Nanobody variants against a Bacteroidaceae flavin reductase family protein

The starting design was a nanobody modelled against a flavin reductase family protein from Bacteroidaceae, with its three CDR loops and part of its framework touching the target. No experiments were involved: the structures and the effects on binding are all computational predictions.

Target sequence: MTKGNLNNLDKSFVQNLSNNWALVTSGASDNYNMMTVNWGGIGFLWNKPVLFIFIRPERYTFEFIEKYDYFSLSFLKDDFSNVHEVCGMQSGRYINKIKETNLNPIITKNGCMLFEESILSVECKKIYSHQMSQMNYENHEFHSMIKDKGSDHKMYIAEIIDIWVND

Starting nanobody: QVQLQESGGGLVEAGGSLRLSCLGSGLISSILFTGWFRQAPGKEREFVASISRDGSYTNYADSVKGRFTISRDNAKNTVYLQMSSLKPEDTAVYYCAGLLPDDDLVWGQGTQVTVSS

Predicted starting complex, target first:
């Protein structure tokens, strides 16, 4: 992978995330985990480019994202249905996702985990987090999204440190 | 709202066959993957098989490869698990699960499969 820039985060980001999904990856080179996501966004806060993600406290990846300062958001090349099946439907508590997916890790100078199979990866450092709460929904239509599903998501807002691309 | 309903469980002799059905209702086009899990008494729920929304990708646990086939009929909003060469160790409650876009699994209520020796 080679270093990219903010122009790689273009007008198609939301559609790419919602339609093709991505991996959130957190941890160290000897102990990391990932999960499939399709919620998120990019913005400009604190005079910095930021990325925000949403993770339920019940997910194994939550334990990693809470502990480590850096995480990545990776969009994979081609159809990786096997990766998204494993990382979306299964838990790293019970299977070895690294072995089951056969992804090839790359480690940044900050210790952030990326994958060679990615077309685009965003290296992020956490700034702010907030647990979403049913009492904070301004539109009651969305209350049922957390009913009978455990906890609502924790939102993380992170500085975009580097952008990584494959041709 | 998505709901999943399993059917087709029952008692079968070792070496026999059963077909489980998972009928989806509601906004089922939003389900990314549909799968089968099973739970034997005193054990954790384990993965059995999964199929992608368009049917182009399937996955199986090693313990069922070659014996079970997952398939889907999108016109009927149904995912099937064809189980063959059944063994007593296949005895479990079988659950259908669907992966939703908001990183959530929706579960059916389960159907009992009992394989007698």
């Amino acid at each position: 992978m080679t270093k990219g820039n903010l122009n790689n985060l273009d007008k198609s980001f939301v559609q790419n995330l919602s339609n093709n999904w991505a991996l959130v990856t957190s941890g160290a080179s000897d102990n990391y985990n990932m999960m499939t996501v399709n919620w998120g966004g990019i913005g400009f806060l604190w005079n910095k480019p930021v990325l925000f993600i949403f993770i339920r406290p019940e997910r194994y990846t939550f334990e990693f994202i809470e502990k480590y300062d850096y995480f990545s958001l990776s969009f994979l090349k081609d159809d990786f249905s096997n990766v998204h099946e494993v990382c979306g439907m299964q838990s790293g508590r019970y299977i070895n996702k690294i072995k089951e997916t056969n992804l090839n890790p790359i480690i940044t100078k900050n210790g952030c985990m990326l994958f060679e199979e990615s077309i685009l990866s965003v290296e992020c450092k956490k700034i702010y987090s907030h647990q979403m709460s049913q009492m904070n929904y301004e539109n009651h239509e969305f209350h049922s999204m957390i009913k009978d599903k455990g906890s609502d998501h924790k939102m993380y807002i992170a500085e975009i440190i580097d952008i990584w691309v494959n041709d | 709202q998505v709901q999943l309903q399993e059917s087709g469980g029952g008692l079968v002799e070792a070496g026999g066959s059963l077909r489980l059905s998972c009928l989806g209702s509601g906004l089922i086009s939003s389900i990314l993957f549909t799968g089968w899990f099973r739970q034997a008494p005193g054990k954790e729920r384990e993965f059995v098989a999964s199929i992608s929304r368009d049917g182009s990708y399937t996955n199986y646990a090693d313990s069922v490869k070659g014996r079970f086939t997952i398939s889907r009929d999108n016109a009927k909003n149904t995912v099937y698990l064809q189980m063959s060469s059944l063994k007593p160790e296949d005895t479990a409650v079988y659950y259908c699960a669907g992966l939703l876009p908001d990183d959530d699994l929706v579960w059916g209520q389960g159907t009992q499969v009992t394989v007698s020796s």

Residues are numbered sequentially along each chain, not by an antibody scheme. Much of the nanobody sat on the target's helical stretch from Ser81 to Met89. In CDR1, Phe33 lay between this stretch and the target's Trp21, which Leu32 also touched. From CDR2, Ser50 and Asn59 hydrogen-bonded to the target's Glu85, with Tyr57 packed alongside, while framework residues Glu44 and Phe47 reached the target's Tyr94 and Gln90. CDR3 laid Leu99 and Leu105 on the target's Met89, and its aspartates at 102 to 104 formed salt bridges with the target's Lys149 and Arg59. Each variant was made from the best design so far, called the parent, and compared with it.

1. With aspartate in place of Gly35 and proline in place of Leu105, the variant came out behind in the prediction. It had no reliable pose. Gly35 had grazed the target's Met89 and Leu105 had packed against it, so a charge beside this nonpolar side chain or the loss of the leucine could have been responsible.

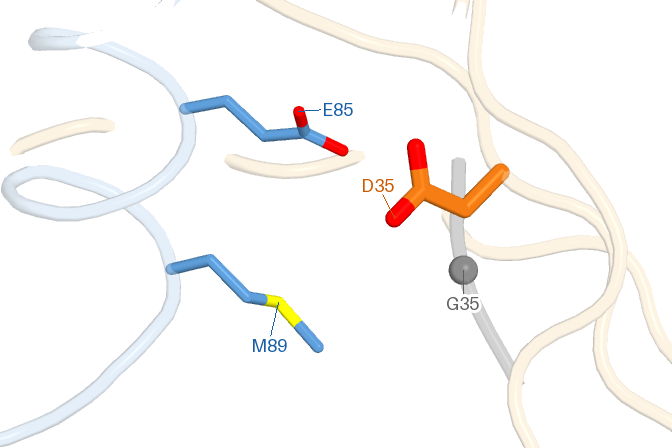
Aspartate in place of Gly35 near the target's Glu85 and Met89; in the close-ups, old side chains are gray, new ones orange and target residues blue. The close-ups each come from a single predicted structure, whose polar contacts are dashed; some don't hold up in repeat predictions, and the text doesn't count them.

2. Glycine in place of Ser50 made the modelled interface deteriorate. The serine had packed on the target's Glu85 and hydrogen-bonded to it. Glycine has no hydroxyl to offer the carboxylate, which may be why the variant could not be placed with confidence.

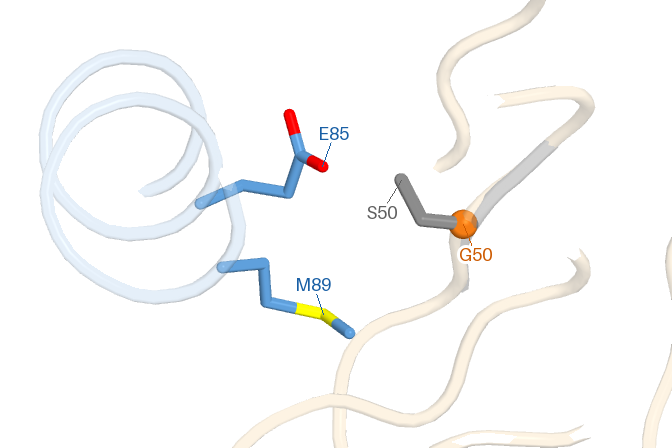
Glycine in place of Ser50, with the target's Glu85 and Met89.

3. Phenylalanine in place of Leu99, together with glycine in place of Pro101, was predicted to boost binding greatly. Leu99 had rested on the target's Gly88 and Met89, whereas the ring packed on Gly88 and Thr36. Pro101 had made a backbone hydrogen bond to the target's Asn38; the glycine only brushed residues 36 to 38, and the binder's Asp104 stopped packing on Lys149. A flat ring suits the surface that a helical glycine leaves open, and a more flexible CDR3 may have helped it settle, but neither swap could be credited alone. This variant became the parent.

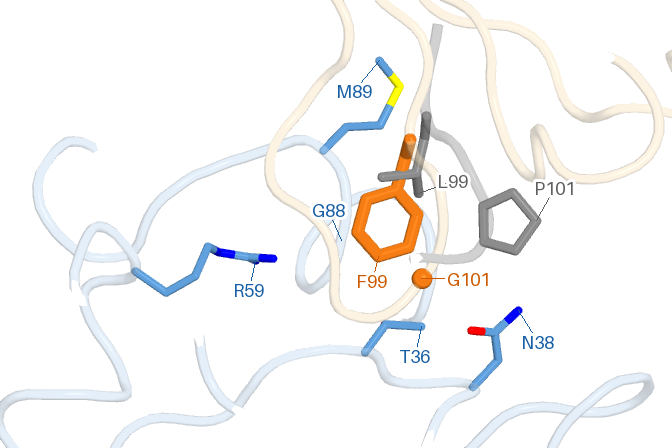
Phenylalanine in place of Leu99 and glycine in place of Pro101, with the target's Thr36, Asn38, Gly88 and Met89.

4. Tryptophan in place of Asp104 came out behind in the prediction. The aspartate had packed on the target's Arg56, and the indole touched both Arg56 and Lys149. The added contact did not explain the setback, although removing an acid from these basic surroundings may have carried a cost.

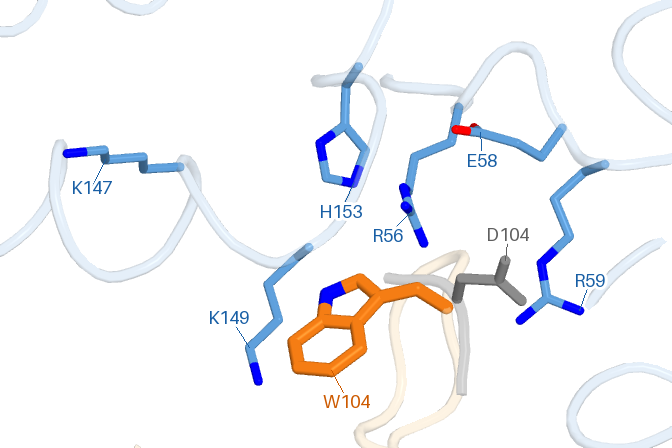
Tryptophan in place of Asp104, with the target's Arg56, Arg59, Lys149 and His153.

5. The modelled interface deteriorated with asparagine in place of Gly101. Where glycine had skimmed the target's Thr36, Val37 and Asn38, asparagine made a backbone hydrogen bond to Trp39, but the binder's Phe99 lost contact with Thr36. A side chain here probably nudged the loop out of position.

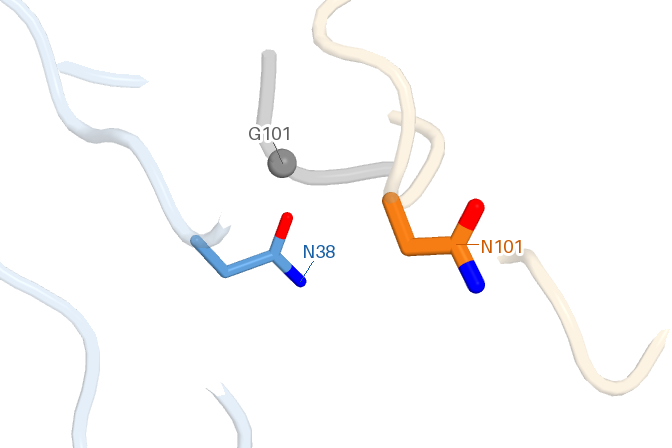
Asparagine in place of Gly101, beside the target's Asn38.

6. Isoleucine in place of Asp102 and arginine in place of Leu105 were together predicted to diminish binding sharply. No dependable pose emerged. Asp102 had packed on the target's Trp39 and His153, with a backbone hydrogen bond to the latter, and Leu105 had covered Met89. The pair removed an acid near a basic region and put a charge at a nonpolar contact; either might have done the damage.

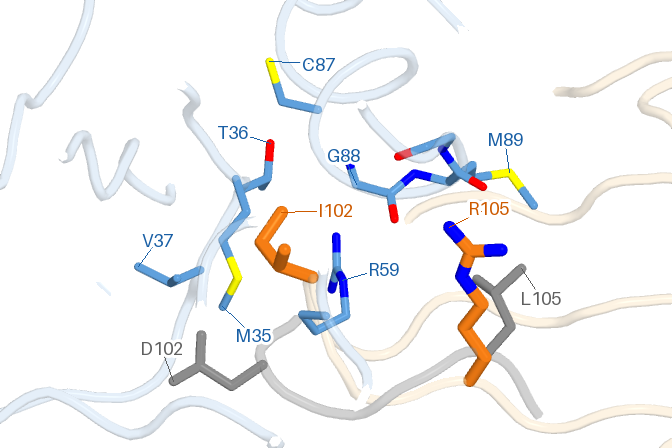
Isoleucine in place of Asp102 and arginine in place of Leu105, laid onto the parent's pose near the target's Arg59, Gly88 and Met89.

7. Aspartate in place of Leu32 left the prediction essentially unchanged. Like the leucine, it packed on the target's Trp21, so this contact apparently did not require a hydrophobic residue. The binder's Tyr57 gained a hydrogen bond to Glu85, Phe99 reached Trp21 and Leu100 gained a backbone hydrogen bond to Asn38, while Asp102 lost its own to His153. The parent was retained.

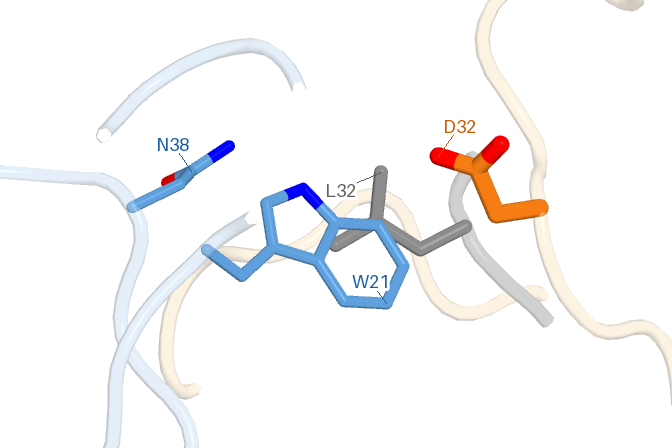
Aspartate in place of Leu32, with the target's Trp21 and Asn38.

8. Methionine in place of Phe33, with threonine in place of Gly101, fell far behind in the prediction. The variant lacked a credible pose. Phe33 had packed among the target's Trp21, His84, Glu85 and Met89, where a flexible chain might poorly replace a ring, and a branched threonine might not fit where glycine approached Asn38. The two effects could not be separated.

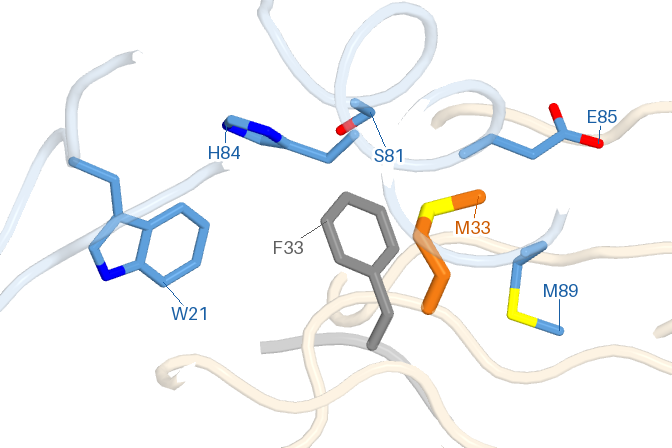
Methionine in place of Phe33, with the target's Trp21, His84, Glu85 and Met89.

9. With lysine in place of Leu32, the modelled interface improved. Lysine kept the packing on the target's Trp21 and added a hydrogen bond to the backbone of Asn19, as suits a long aliphatic chain with a donor at its tip. The Tyr57 and Phe99 contacts gained with aspartate at 32 appeared again, so the advantage more likely came from the Asn19 bond, or from a new one between the binder's Asp103 and the backbone of the target's Arg56. The swap was carried forward.

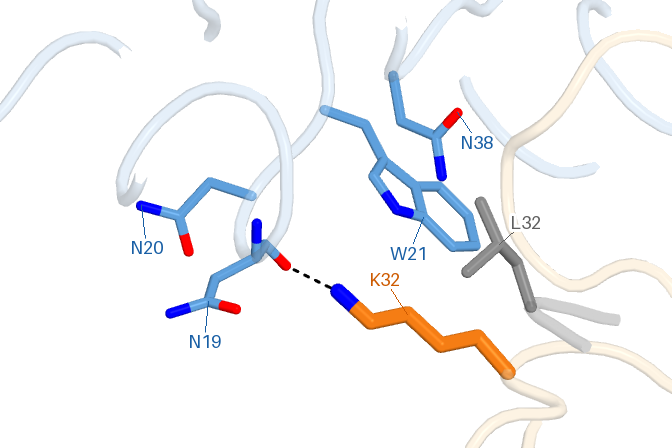
Lysine in place of Leu32, with the target's Asn19, Asn20 and Trp21.

10. Arginine in place of Phe33 was predicted to diminish binding severely. The ring had been nestled against the target's Trp21, Ser81, His84, Glu85 and Met89, and without it the pose became uncertain. Despite the nearby glutamate, this site seemed to need nonpolar packing more than a positive charge.

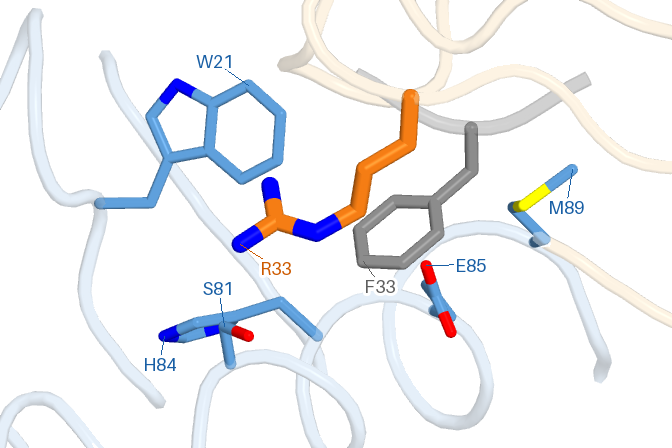
Arginine in place of Phe33, with the target's Trp21, Ser81, His84, Glu85 and Met89.

11. Valine in place of Phe99 came out behind the parent in the prediction. It still touched the target's Trp21, Gly88 and Met89 but no longer reached Thr36. The binder's Phe33 also lost Met89, and Tyr57 its hydrogen bond to Glu85, suggesting that the smaller side chain loosened its neighbours' fit.

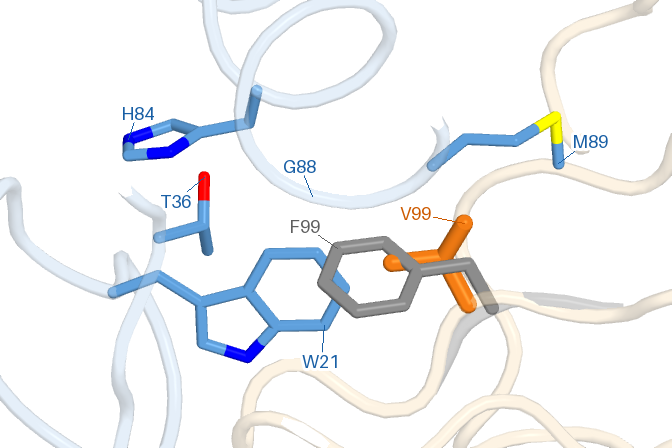
Valine in place of Phe99, with the target's Trp21, Thr36, Gly88 and Met89.

12. Isoleucine in place of Thr34 and proline in place of Leu105 caused a large deterioration in the modelled interface. Residue 34 only grazed the target's Met89, before and after. Proline gave up the leucine's packing on Met89 and made no lasting target contact, and the binder's Asp103 lost a backbone hydrogen bond to Arg59. That pointed toward the proline, though it was never tested alone.

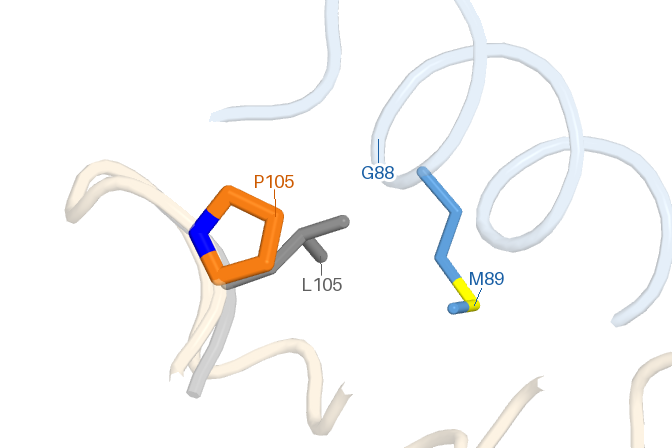
Proline in place of Leu105, with the target's Gly88 and Met89.

13. For threonine in place of Phe33, predicted binding dropped steeply. No convincing pose was found. A short, polar side chain presumably could not span the space from the target's Trp21 to His84 and Met89 that the ring had filled.

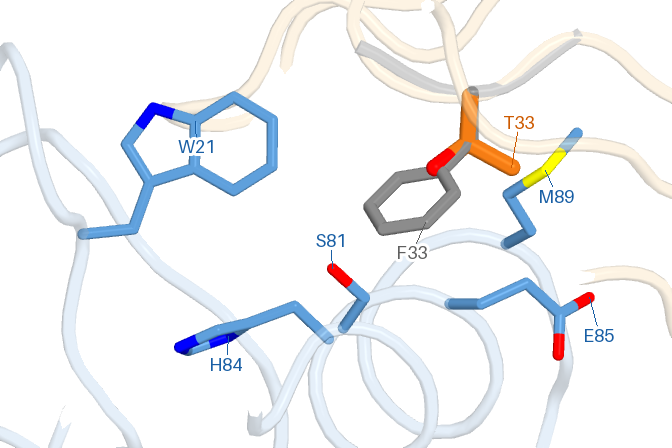
Threonine in place of Phe33, laid onto the parent's pose beside the target's Trp21, His84, Glu85 and Met89.

14. Tryptophan in place of Asp104, now on the parent carrying Lys32, came out ahead in the prediction. The aspartate's salt bridge to the target's Arg56 was lost, but the tryptophan packed among Trp39, Arg56, Ile146, Lys149, Asp152 and His153 and hydrogen-bonded to the backbone of Lys149 and Ser151. The binder's Asp103 gave up Met35 and its hydrogen bonds to Arg59 and His153, gaining a salt bridge to Arg59, a backbone hydrogen bond to Arg56 and packing on His153. The fuller seating of the indole probably explained the contrast with variant 4, though how Lys32 in another loop enabled it was unclear. This became the parent.

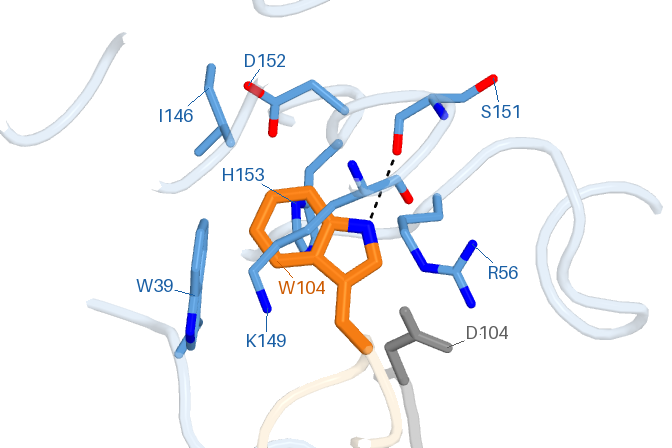
Tryptophan in place of Asp104, with the target's Trp39, Arg56, Ile146, Lys149, Ser151 and His153.

15. Asparagine in place of Phe99 made the modelled interface deteriorate drastically. The ring had packed on the target's Trp21, Thr36, Gly88 and Met89, and the variant had no trustworthy pose. Being polar as well as smaller, asparagine probably suited this patch even less than valine had.

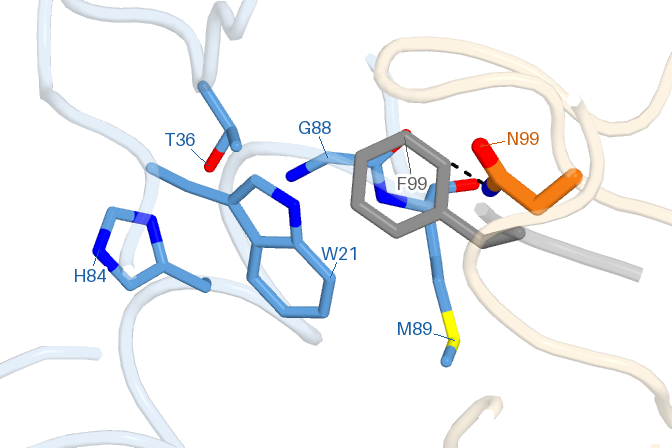
Asparagine in place of Phe99, with the target's Trp21, Thr36, Gly88 and Met89.

The best design overall was variant 14, carrying Lys32, Phe99, Gly101 and Trp104. Its interface was modelled with confidence, and it came out far ahead of the start in the prediction.

Final nanobody: QVQLQESGGGLVEAGGSLRLSCLGSGLISSIKFTGWFRQAPGKEREFVASISRDGSYTNYADSVKGRFTISRDNAKNTVYLQMSSLKPEDTAVYYCAGFLGDDWLVWGQGTQVTVSS

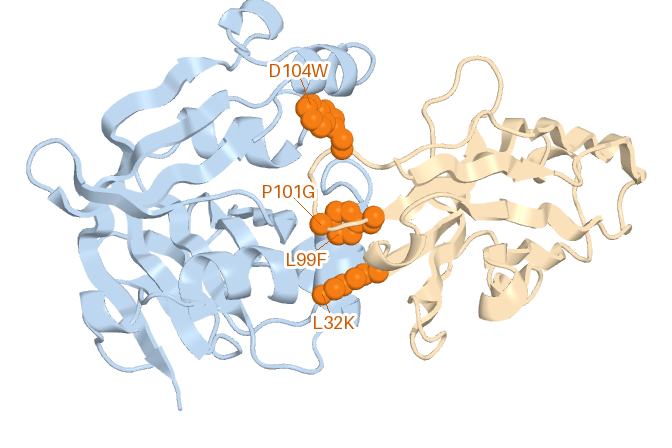
The whole final complex, with the target pale blue, the binder pale orange and side chains that differ from the start as orange spheres.

Against this target, the predictions favored aromatic rings at binder positions 33 and 99, covering the patch around the target's Trp21, Gly88 and Met89, with leucine at 105 alongside. They favored keeping the Ser50 hydroxyl on the target's Glu85, which Tyr57 and Asn59 also bonded, and a long donor such as lysine at 32 to reach Asn19. In CDR3, the preferred arrangement had glycine at 101, letting the backbone bond to the target's Asn38, aspartate at 103 against Arg56 and Arg59, and tryptophan at 104, which helped only with Lys32 present. They argued against small, polar or charged replacements for the two phenylalanines and against adding a side chain at 101. Proline or arginine at 105 also looked worth avoiding, although both were tried only alongside other swaps.